# Tuning a minibinder for shikimate kinase

Our starting design was a 63-residue minibinder, modelled with its second and third helices resting against a helix near the C terminus of shikimate kinase from Eubacteriales.

The target sequence: MKNIVFIGMPAAGKSTIGVILAKTLGFEFIDTDLIIQKQTGKLLQEIIDKDGLDRFCICEERAVMSVEQTENAVIATGGSAVYSRDAMLFLKKSSVIYYLSLPTDELLKRLGNIKTRGIAMRPGESVDEVFAHRKALYEEYADVTVDCFGKTTEQIVAEIMDYHKIIGAKEVRNA

The starting binder: SLEHFKALLERYKDYISPDDLKALQNLLKIADDDDDDDDDDIEEALRRIFSPIFKRYNIDFLN

The two are predicted to dock like this:
Amino acid sequence: MKNIVFIGMPAAGKSTIGVILAKTLGFEFIDTDLIIQKQTGKLLQEIIDKDGLDRFCICEERAVMSVEQTENAVIATGGSAVYSRDAMLFLKKSSVIYYLSLPTDELLKRLGNIKTRGIAMRPGESVDEVFAHRKALYEEYADVTVDCFGKTTEQIVAEIMDYHKIIGAKEVRNA
Amino acid sequence: SLEHFKALLERYKDYISPDDLKALQNLLKIADDDDDDDDDDIEEALRRIFSPIFKRYNIDFLN
């Protein structure tokens, strides 16, 4: 089956839903944030704080484009991965892209319960401003938008599995 | 069969949003390109996708 790629804001549940979905389908789980940290030897926040957002986005693009898995994987991306057109087009070749959508108020509530450090944003920028800038990109690159508001993790996983049964089937190209 | 979902979408195309219509049309097109359109798993997945979308517009399509 084609890969499953998650895009969306931080705290949308990309990694949590991704791990559960990968386990349920027997797929590999790949977190591109972990690839960034492995490739750079730095925590995400260290890159953002010391080197800035533009350098972080270059590292993120490299990490995404280093993914060699072309089938049977769940790939969780960082919230800023959509800034790289080359990374997004690379992922689209072998993946169905799912946007995990939440209202801004729900995102703020979840982030208010955890540190906002590790969100790739410019100094003085709010989560509202980050979301306003990225929303159009998430909608542009998504093959499926998943409305996550008011749903349990189990419901979201089941919904993605239903879409992927139809959209994630590989076409017979070499037969 | 996929014919039920195609007929349903054609009947209600003017009553649902353009975004929902496009999404469901694309889904049916992909499902129709598979020669296994009698697959009970695919039909049940389509039912679970269509039902909540149509419910937002107060359309009961189960019968």

From binder helix 2, L27 and I30 covered the target's I166 and I167, with L27 also reaching Y163. From helix 3, I42, A45, L46 and I49 lay along the target's D162, Y163, K165 and I166, while R48 formed a salt bridge with D162.

All structures and outcomes here were predicted by a model, so real binding may differ. Each mutant was built on, and compared with, the best design so far, which we'll call the template.

## 1. F5->Y + D36->G

Neither F5, in binder helix 1, nor D36, in a loop, had a lasting contact with the target. Predicted affinity was far lower, and the model could not place the mutant reliably. The interface contacts offered no explanation.

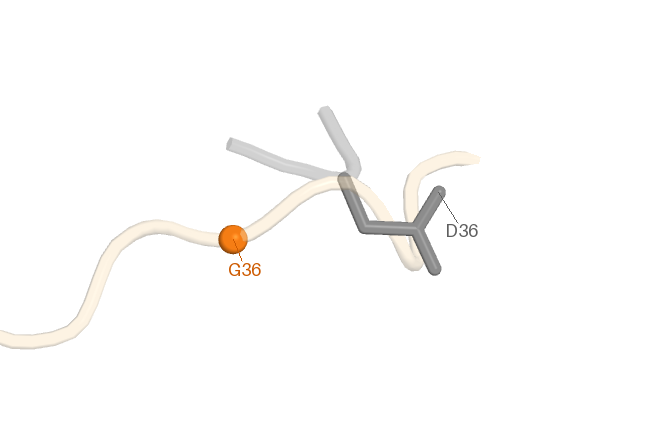
D36->G, with no target residue near enough to draw; close-ups show the old side chain in gray, the new in orange and target residues in blue. Dashes in these pictures mark polar contacts in a single prediction; the text follows the consensus of the predictions, so the two can differ.

## 2. S17->D + A31->I

The binder's S17 sat in a loop without a regular partner, and A31 in helix 2 grazed target I166. This pair was expected to reduce affinity. I31 did settle against I166, while D17 found no partner, so the added contact did not account for the loss.

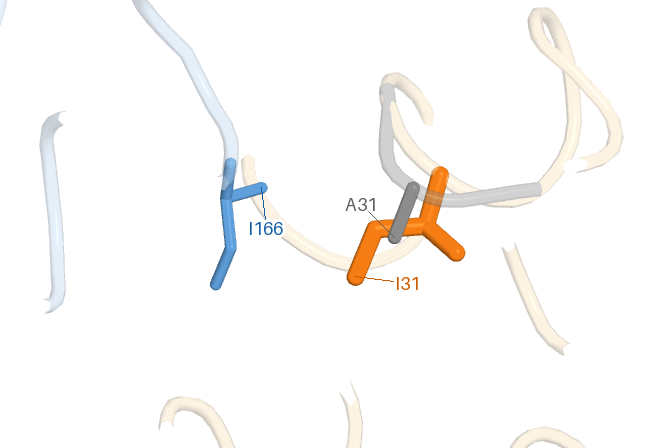
A31->I beside target I166.

## 3. I42->T + L46->F

In helix 3, I42 leaned on target K165 and I166, and L46 on I166. Predicted affinity fell steeply, and no dependable binding mode emerged. Polar threonine may have weakened the greasy contact, or phenylalanine may have crowded it.

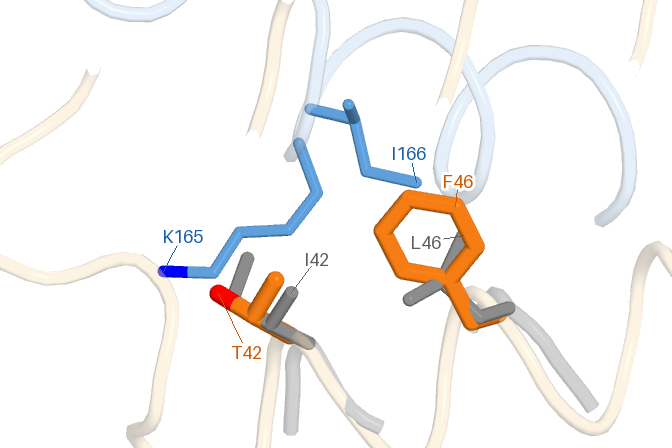
I42->T + L46->F with target K165 and I166.

## 4. I30->M + A45->K + L46->M + I49->V

These changes spanned both contact helices. I30 had touched target I166 and I167, A45 touched D162 and I166, L46 touched I166, and I49 touched D162 and Y163. The result was a much lower predicted affinity. Placement became uncertain, perhaps because so much of the nonpolar face had been reshaped at once.

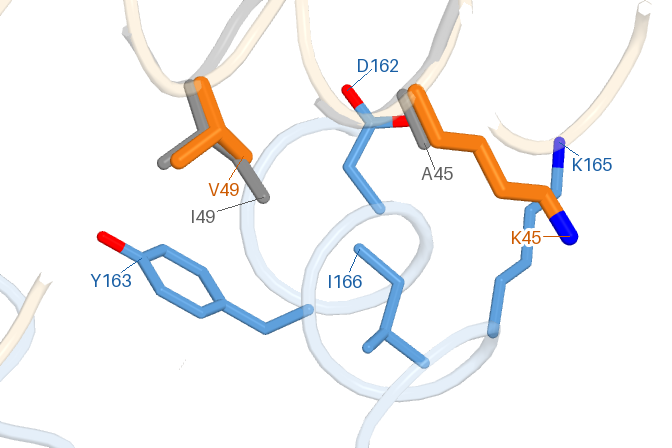
I49->V and A45->K, laid onto the template's pose, with target D162, Y163, K165 and I166.

## 5. A45->S + P52->I

On helix 3, A45 lay against target D162 and I166, whereas P52 had no consistent contact. Predicted affinity was higher, and this mutant became the template.

S45 hydrogen-bonded to target D162, and I52 rested against E159. A small hydroxyl suits a spot beside a carboxylate, and replacing proline may have steadied the helix while adding contact surface. Either change, or both, could have supplied the gain.

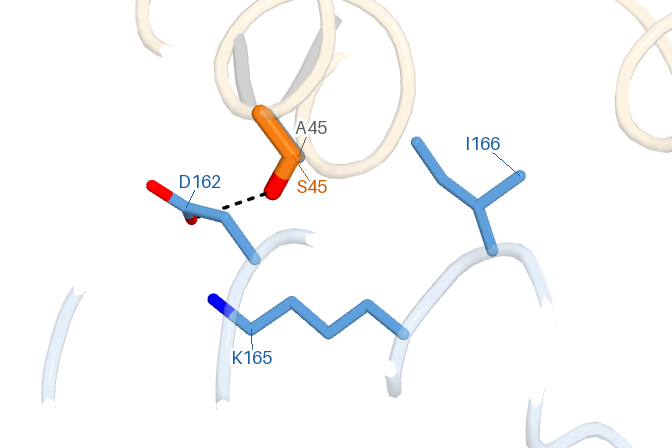
A45->S with target D162, K165 and I166.

## 6. I42->L + R48->S

The binder's I42 contacted target K165 and I166, and R48 paired with D162 while sitting near the positive K165. These changes were expected to reduce affinity sharply. The model found no convincing arrangement, and losing the salt bridge plausibly cost more than was gained by relieving repulsion, though leucine's different shape could also have mattered.

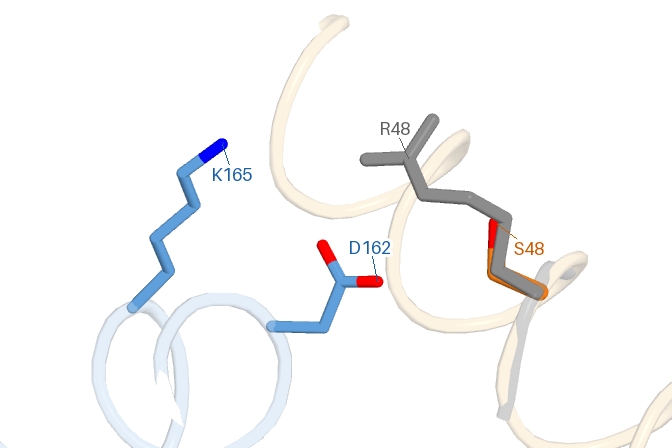
R48->S, overlaid on the template's pose, with target D162 and K165.

## 7. L27->E + D41->L + I49->M + I53->F

L27 sat on the target's Y163, I166 and I167. Along helix 3, D41 had a salt bridge to target K165, I49 met D162 and Y163, and I53 brushed Y163. Predicted affinity dropped a long way, and the binder's position was unresolved. Likely costs included putting a charge on a hydrophobic patch and removing an ion pair.

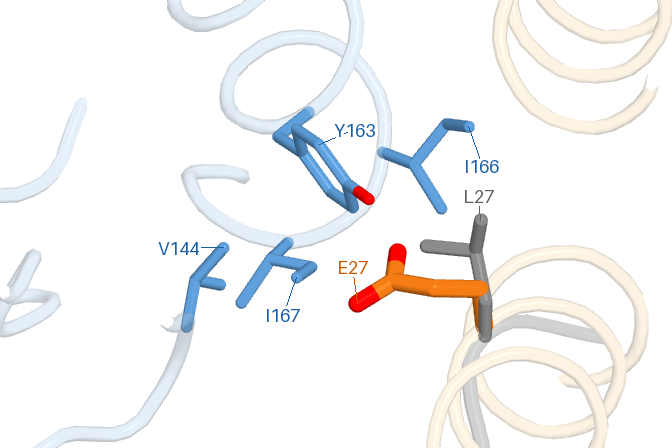
L27->E, laid onto the template's pose, with target V144, Y163, I166 and I167.

## 8. I30->P + D34->E + I42->V + L46->H

I30, I42 and L46 all touched target I166, with I30 also reaching I167 and I42 reaching K165. Loop residue D34 had no regular partner. This mutant had far lower predicted affinity and could not be positioned with confidence. Proline, lacking a backbone NH, may have disrupted helix 2, and histidine brought polarity to a greasy spot.

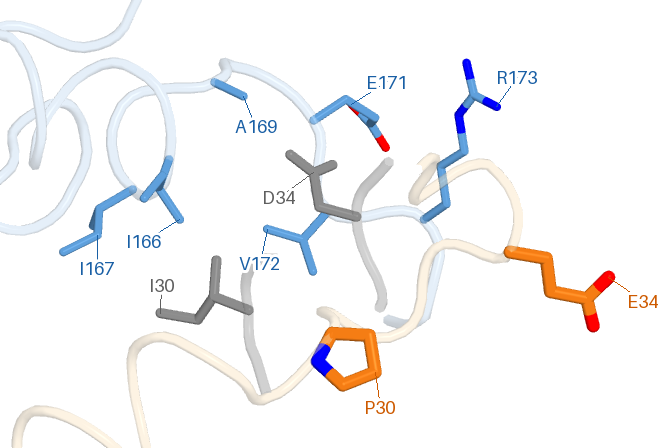
I30->P and D34->E on the template's pose, with target residues including I166, I167 and A169.

## 9. I52->L + R56->M

Farther along helix 3, I52 rested on target E159, and R56 lay near the similarly charged K151. The pair was expected to reduce affinity greatly. No trustworthy complex emerged, and the old contacts did not explain why a mild substitution and the removal of a repulsion fared so poorly.

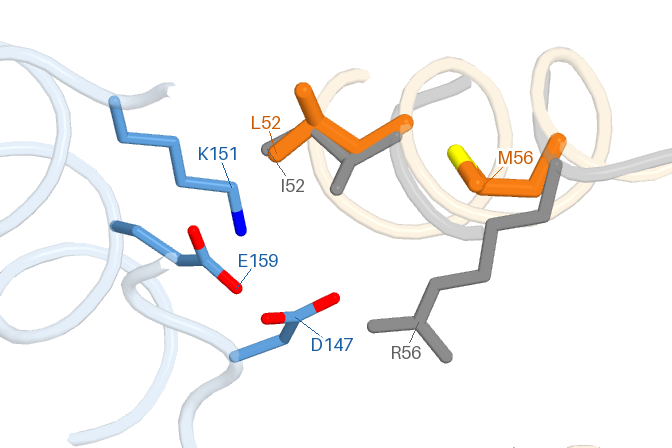
I52->L + R56->M, overlaid on the template's pose, with target D147, K151 and E159.

## 10. D33->T + D34->R + S45->Y + R48->K

The binder's D33 and D34 made no lasting contacts, while S45 and R48 held target D162 by a hydrogen bond and a salt bridge. Predicted affinity came out much lower, with the binding mode in doubt. Tyrosine was perhaps too large for serine's place, and lysine may not have reproduced arginine's geometry.

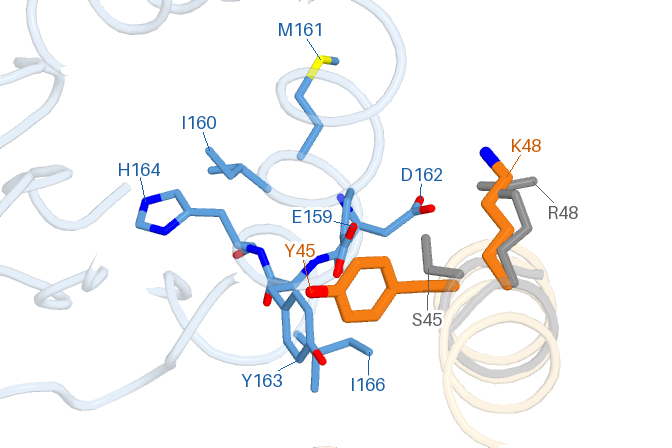
S45->Y and R48->K on the template's pose, with target residues including E159, D162, Y163 and I166.

## 11. L27->Q + I53->L

L27 covered target Y163, I166 and I167, and I53 only skimmed Y163. A large loss of affinity was predicted. The model could not settle on a placement, possibly because glutamine's amide was a poor match for that nonpolar patch.

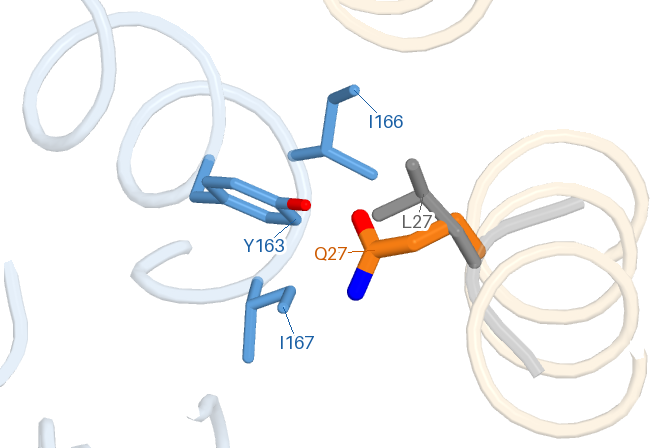
L27->Q, laid onto the template's pose, with target Y163, I166 and I167.

## 12. L27->V + D33->E

Both positions were in helix 2, where L27 spanned target Y163, I166 and I167 and D33 had no stable contact. Predicted affinity was far below the template's. V27 retained only I166, and E33 gained nothing, suggesting that the shorter valine covered the patch less well.

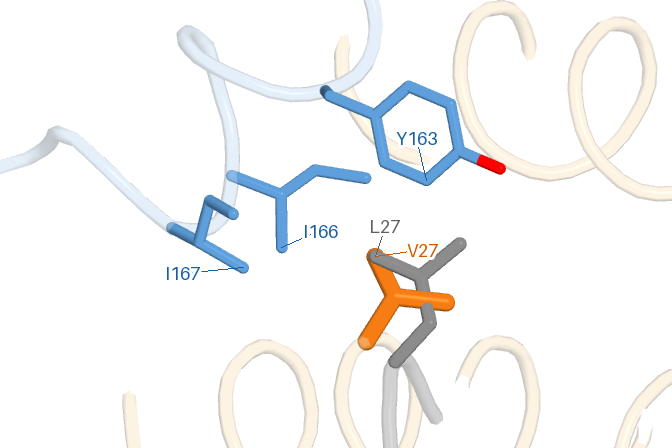
L27->V with target Y163, I166 and I167.

## 13. L27->V + A31->I + D41->E + R56->K

L27 lay on that same patch, A31 grazed target I166, D41 paired with K165, and R56 sat near K151. Together, the changes were expected to reduce affinity substantially.

This time V27 kept leucine's partners, I31 met I166 and E41 preserved the salt bridge. K56 had no regular partner, and the binder's L46 lost its hold on I166. The fit may have loosened, but these contacts explained little of so large a loss.

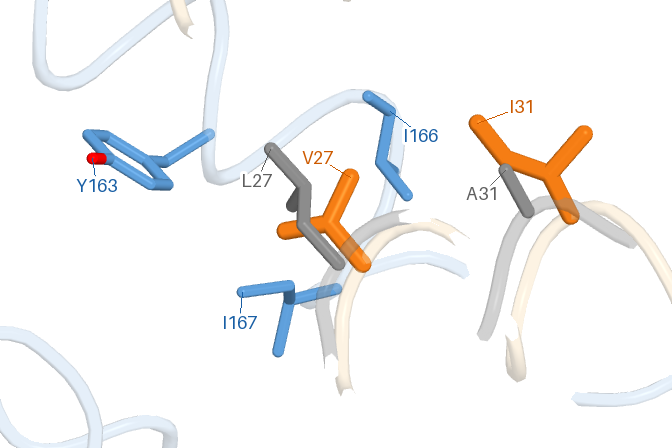
L27->V and A31->I with target Y163, I166 and I167.

## 14. L27->Y + D41->G + I49->T + R56->Y

In the template, L27 touched target Y163, I166 and I167, D41 bridged to K165, I49 touched D162 and Y163, and R56 neighbored K151. Predicted affinity plunged, leaving no reliable picture of the complex. A bulky ring at 27, a helix-loosening glycine at 41 or a polar group at 49 could each have contributed.

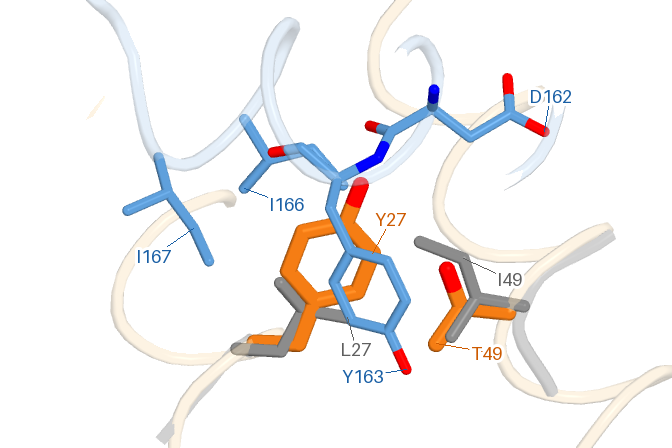
L27->Y and I49->T, overlaid on the template's pose, with target D162, Y163, I166 and I167.

## 15. D19->Q + N26->L + A31->I + R56->K

In helix 2, D19 and N26 had no lasting contacts and A31 just reached target I166. In helix 3, R56 lay near target K151. This set was expected to enhance affinity, and it gave us a new template.

Q19 lay against target E139 and T145, L26 against I167 and I31 against I166, while K56 formed a salt bridge with D147. The binder's unchanged K22 gained hydrogen bonds to the backbone of target E140 and A142. Meanwhile, binder D20 came near the like-charged D147, and L46 eased away from I166.

The broader interface probably explained the gain. A31->I and R56->K had both appeared in losing mutants, so any benefit from them seemed to depend on context.

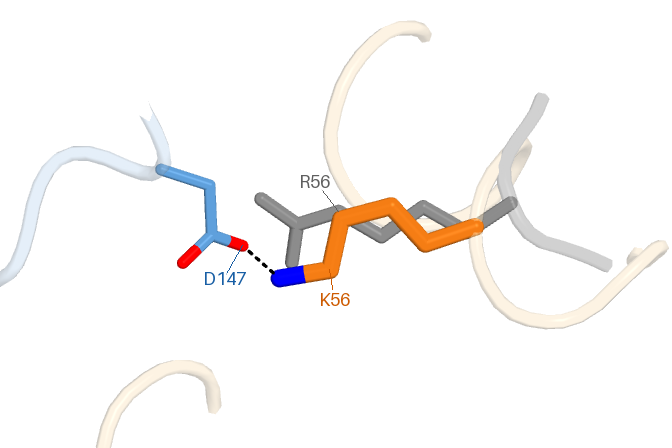
R56->K with target D147.

## 16. Q19->L + K22->L + L46->F + I53->V

Q19 touched target E139 and T145, and K22 hydrogen-bonded to the backbone of E139, E140 and A142. L46 and I53 had glancing contacts with target I166 and Y163, respectively. Predicted affinity was much lower.

The binder shifted, and neither new leucine found a partner. F46 and S45 met target I166, and V53 still brushed Y163, but L26 left I167, I30 left I166, and S45 lost a hydrogen bond to K165. Leucine's side chain cannot donate hydrogen bonds, so replacing K22 may have released an anchor.

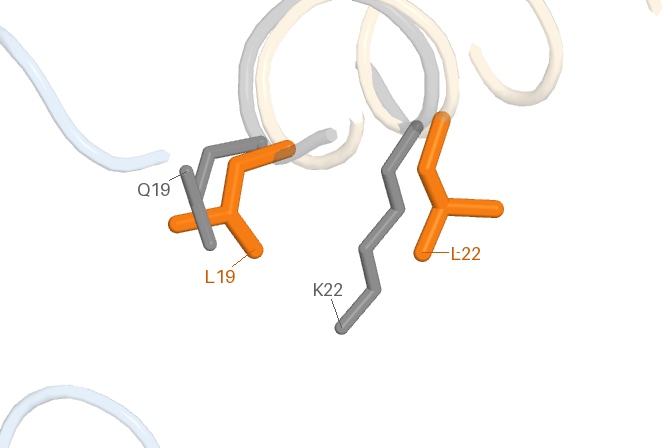
K22->L and Q19->L, with the template laid onto the mutant's pose and no target residue near enough to draw.

## 17. L26->F + I42->L + L46->T + I49->R

L26 contacted target I167, I42 contacted K165 and I166, L46 skimmed I166, and I49 lay on D162 and Y163. The model predicted a severe drop in affinity and gave no firm placement. Arginine may have fitted poorly in isoleucine's space despite the nearby acid, although the other changes also altered the hydrophobic face.

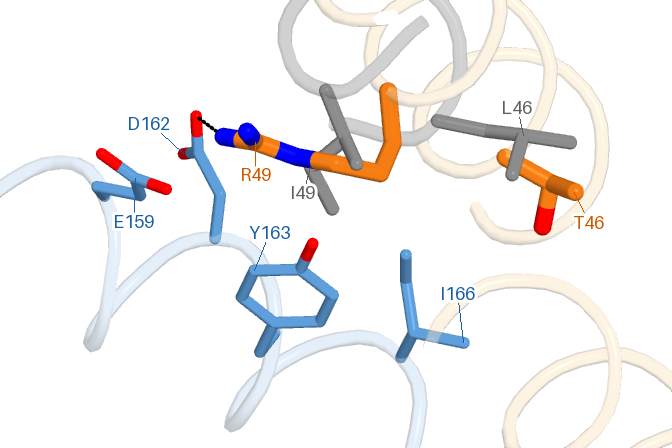
I49->R and L46->T with target E159, D162, Y163 and I166.

## 18. I30->E + D41->E

I30 rested on target I166 and I167, and in this template D41 only just reached K165. Predicted affinity was essentially unchanged, so the template stayed.

E30 kept isoleucine's partners, presumably through its methylene groups, and the longer E41 formed a salt bridge with K165. Both changes may have been neutral, or a gain may have offset a loss.

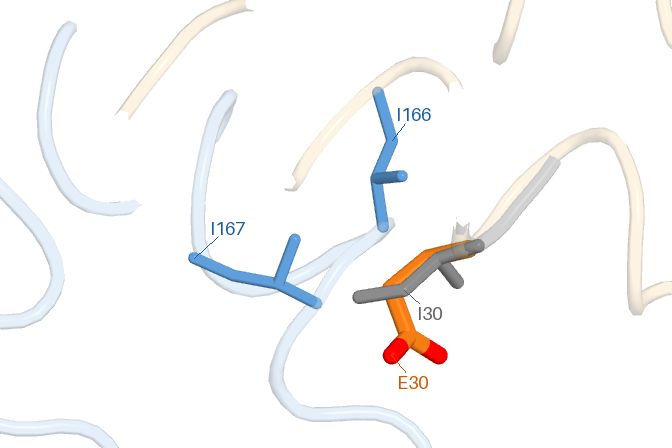
I30->E with target I166 and I167.

## What the target wants

The best design was mutant 15, carrying D19->Q + N26->L + A31->I + A45->S + P52->I + R56->K relative to the start. Its predicted affinity was far higher than the starting design's, and its interface was modelled with confidence.

Its sequence: SLEHFKALLERYKDYISPQDLKALQLLLKIIDDDDDDDDDDIEESLRRIFSIIFKKYNIDFLN

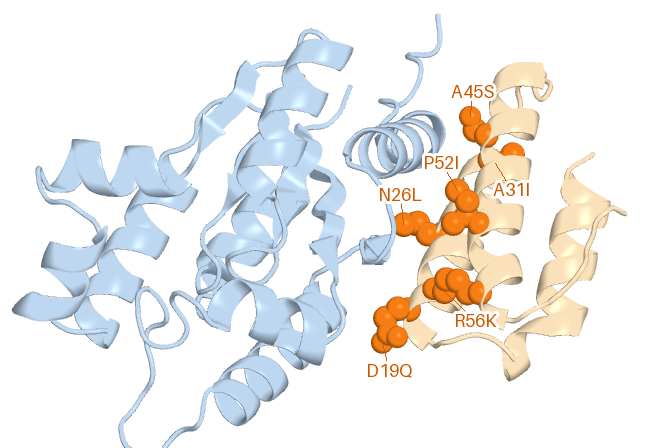
The final complex, with the target pale blue, the binder pale orange and side chains that differ from the start as orange spheres.

The predictions favored a hydrophobic center over the target's Y163, I166 and I167, supplied by binder L26, L27, I30, I31, I42 and I49. Position 30 seemed more forgiving, since it accepted glutamate alongside D41->E.

Around that center, they favored a small hydrogen-bonding serine at 45 and arginine at 48 for target D162, isoleucine at 52 against E159, and lysine at 56 for D147. On helix 2, glutamine at 19 and lysine at 22 extended the interface to target T145 and the backbone around E140.

They disfavored mutants that made position 27 polar, shorter or aromatic, replaced I42, R48 or I49, put a bulky residue at 45 or proline at 30, or made 19 and 22 greasy. Even swaps between leucine and isoleucine appeared in large predicted losses. Because changes always came in groups, these preferences remained inferences, but overall the predictions favored keeping the shape of the hydrophobic center and adding complementary contacts around its rim.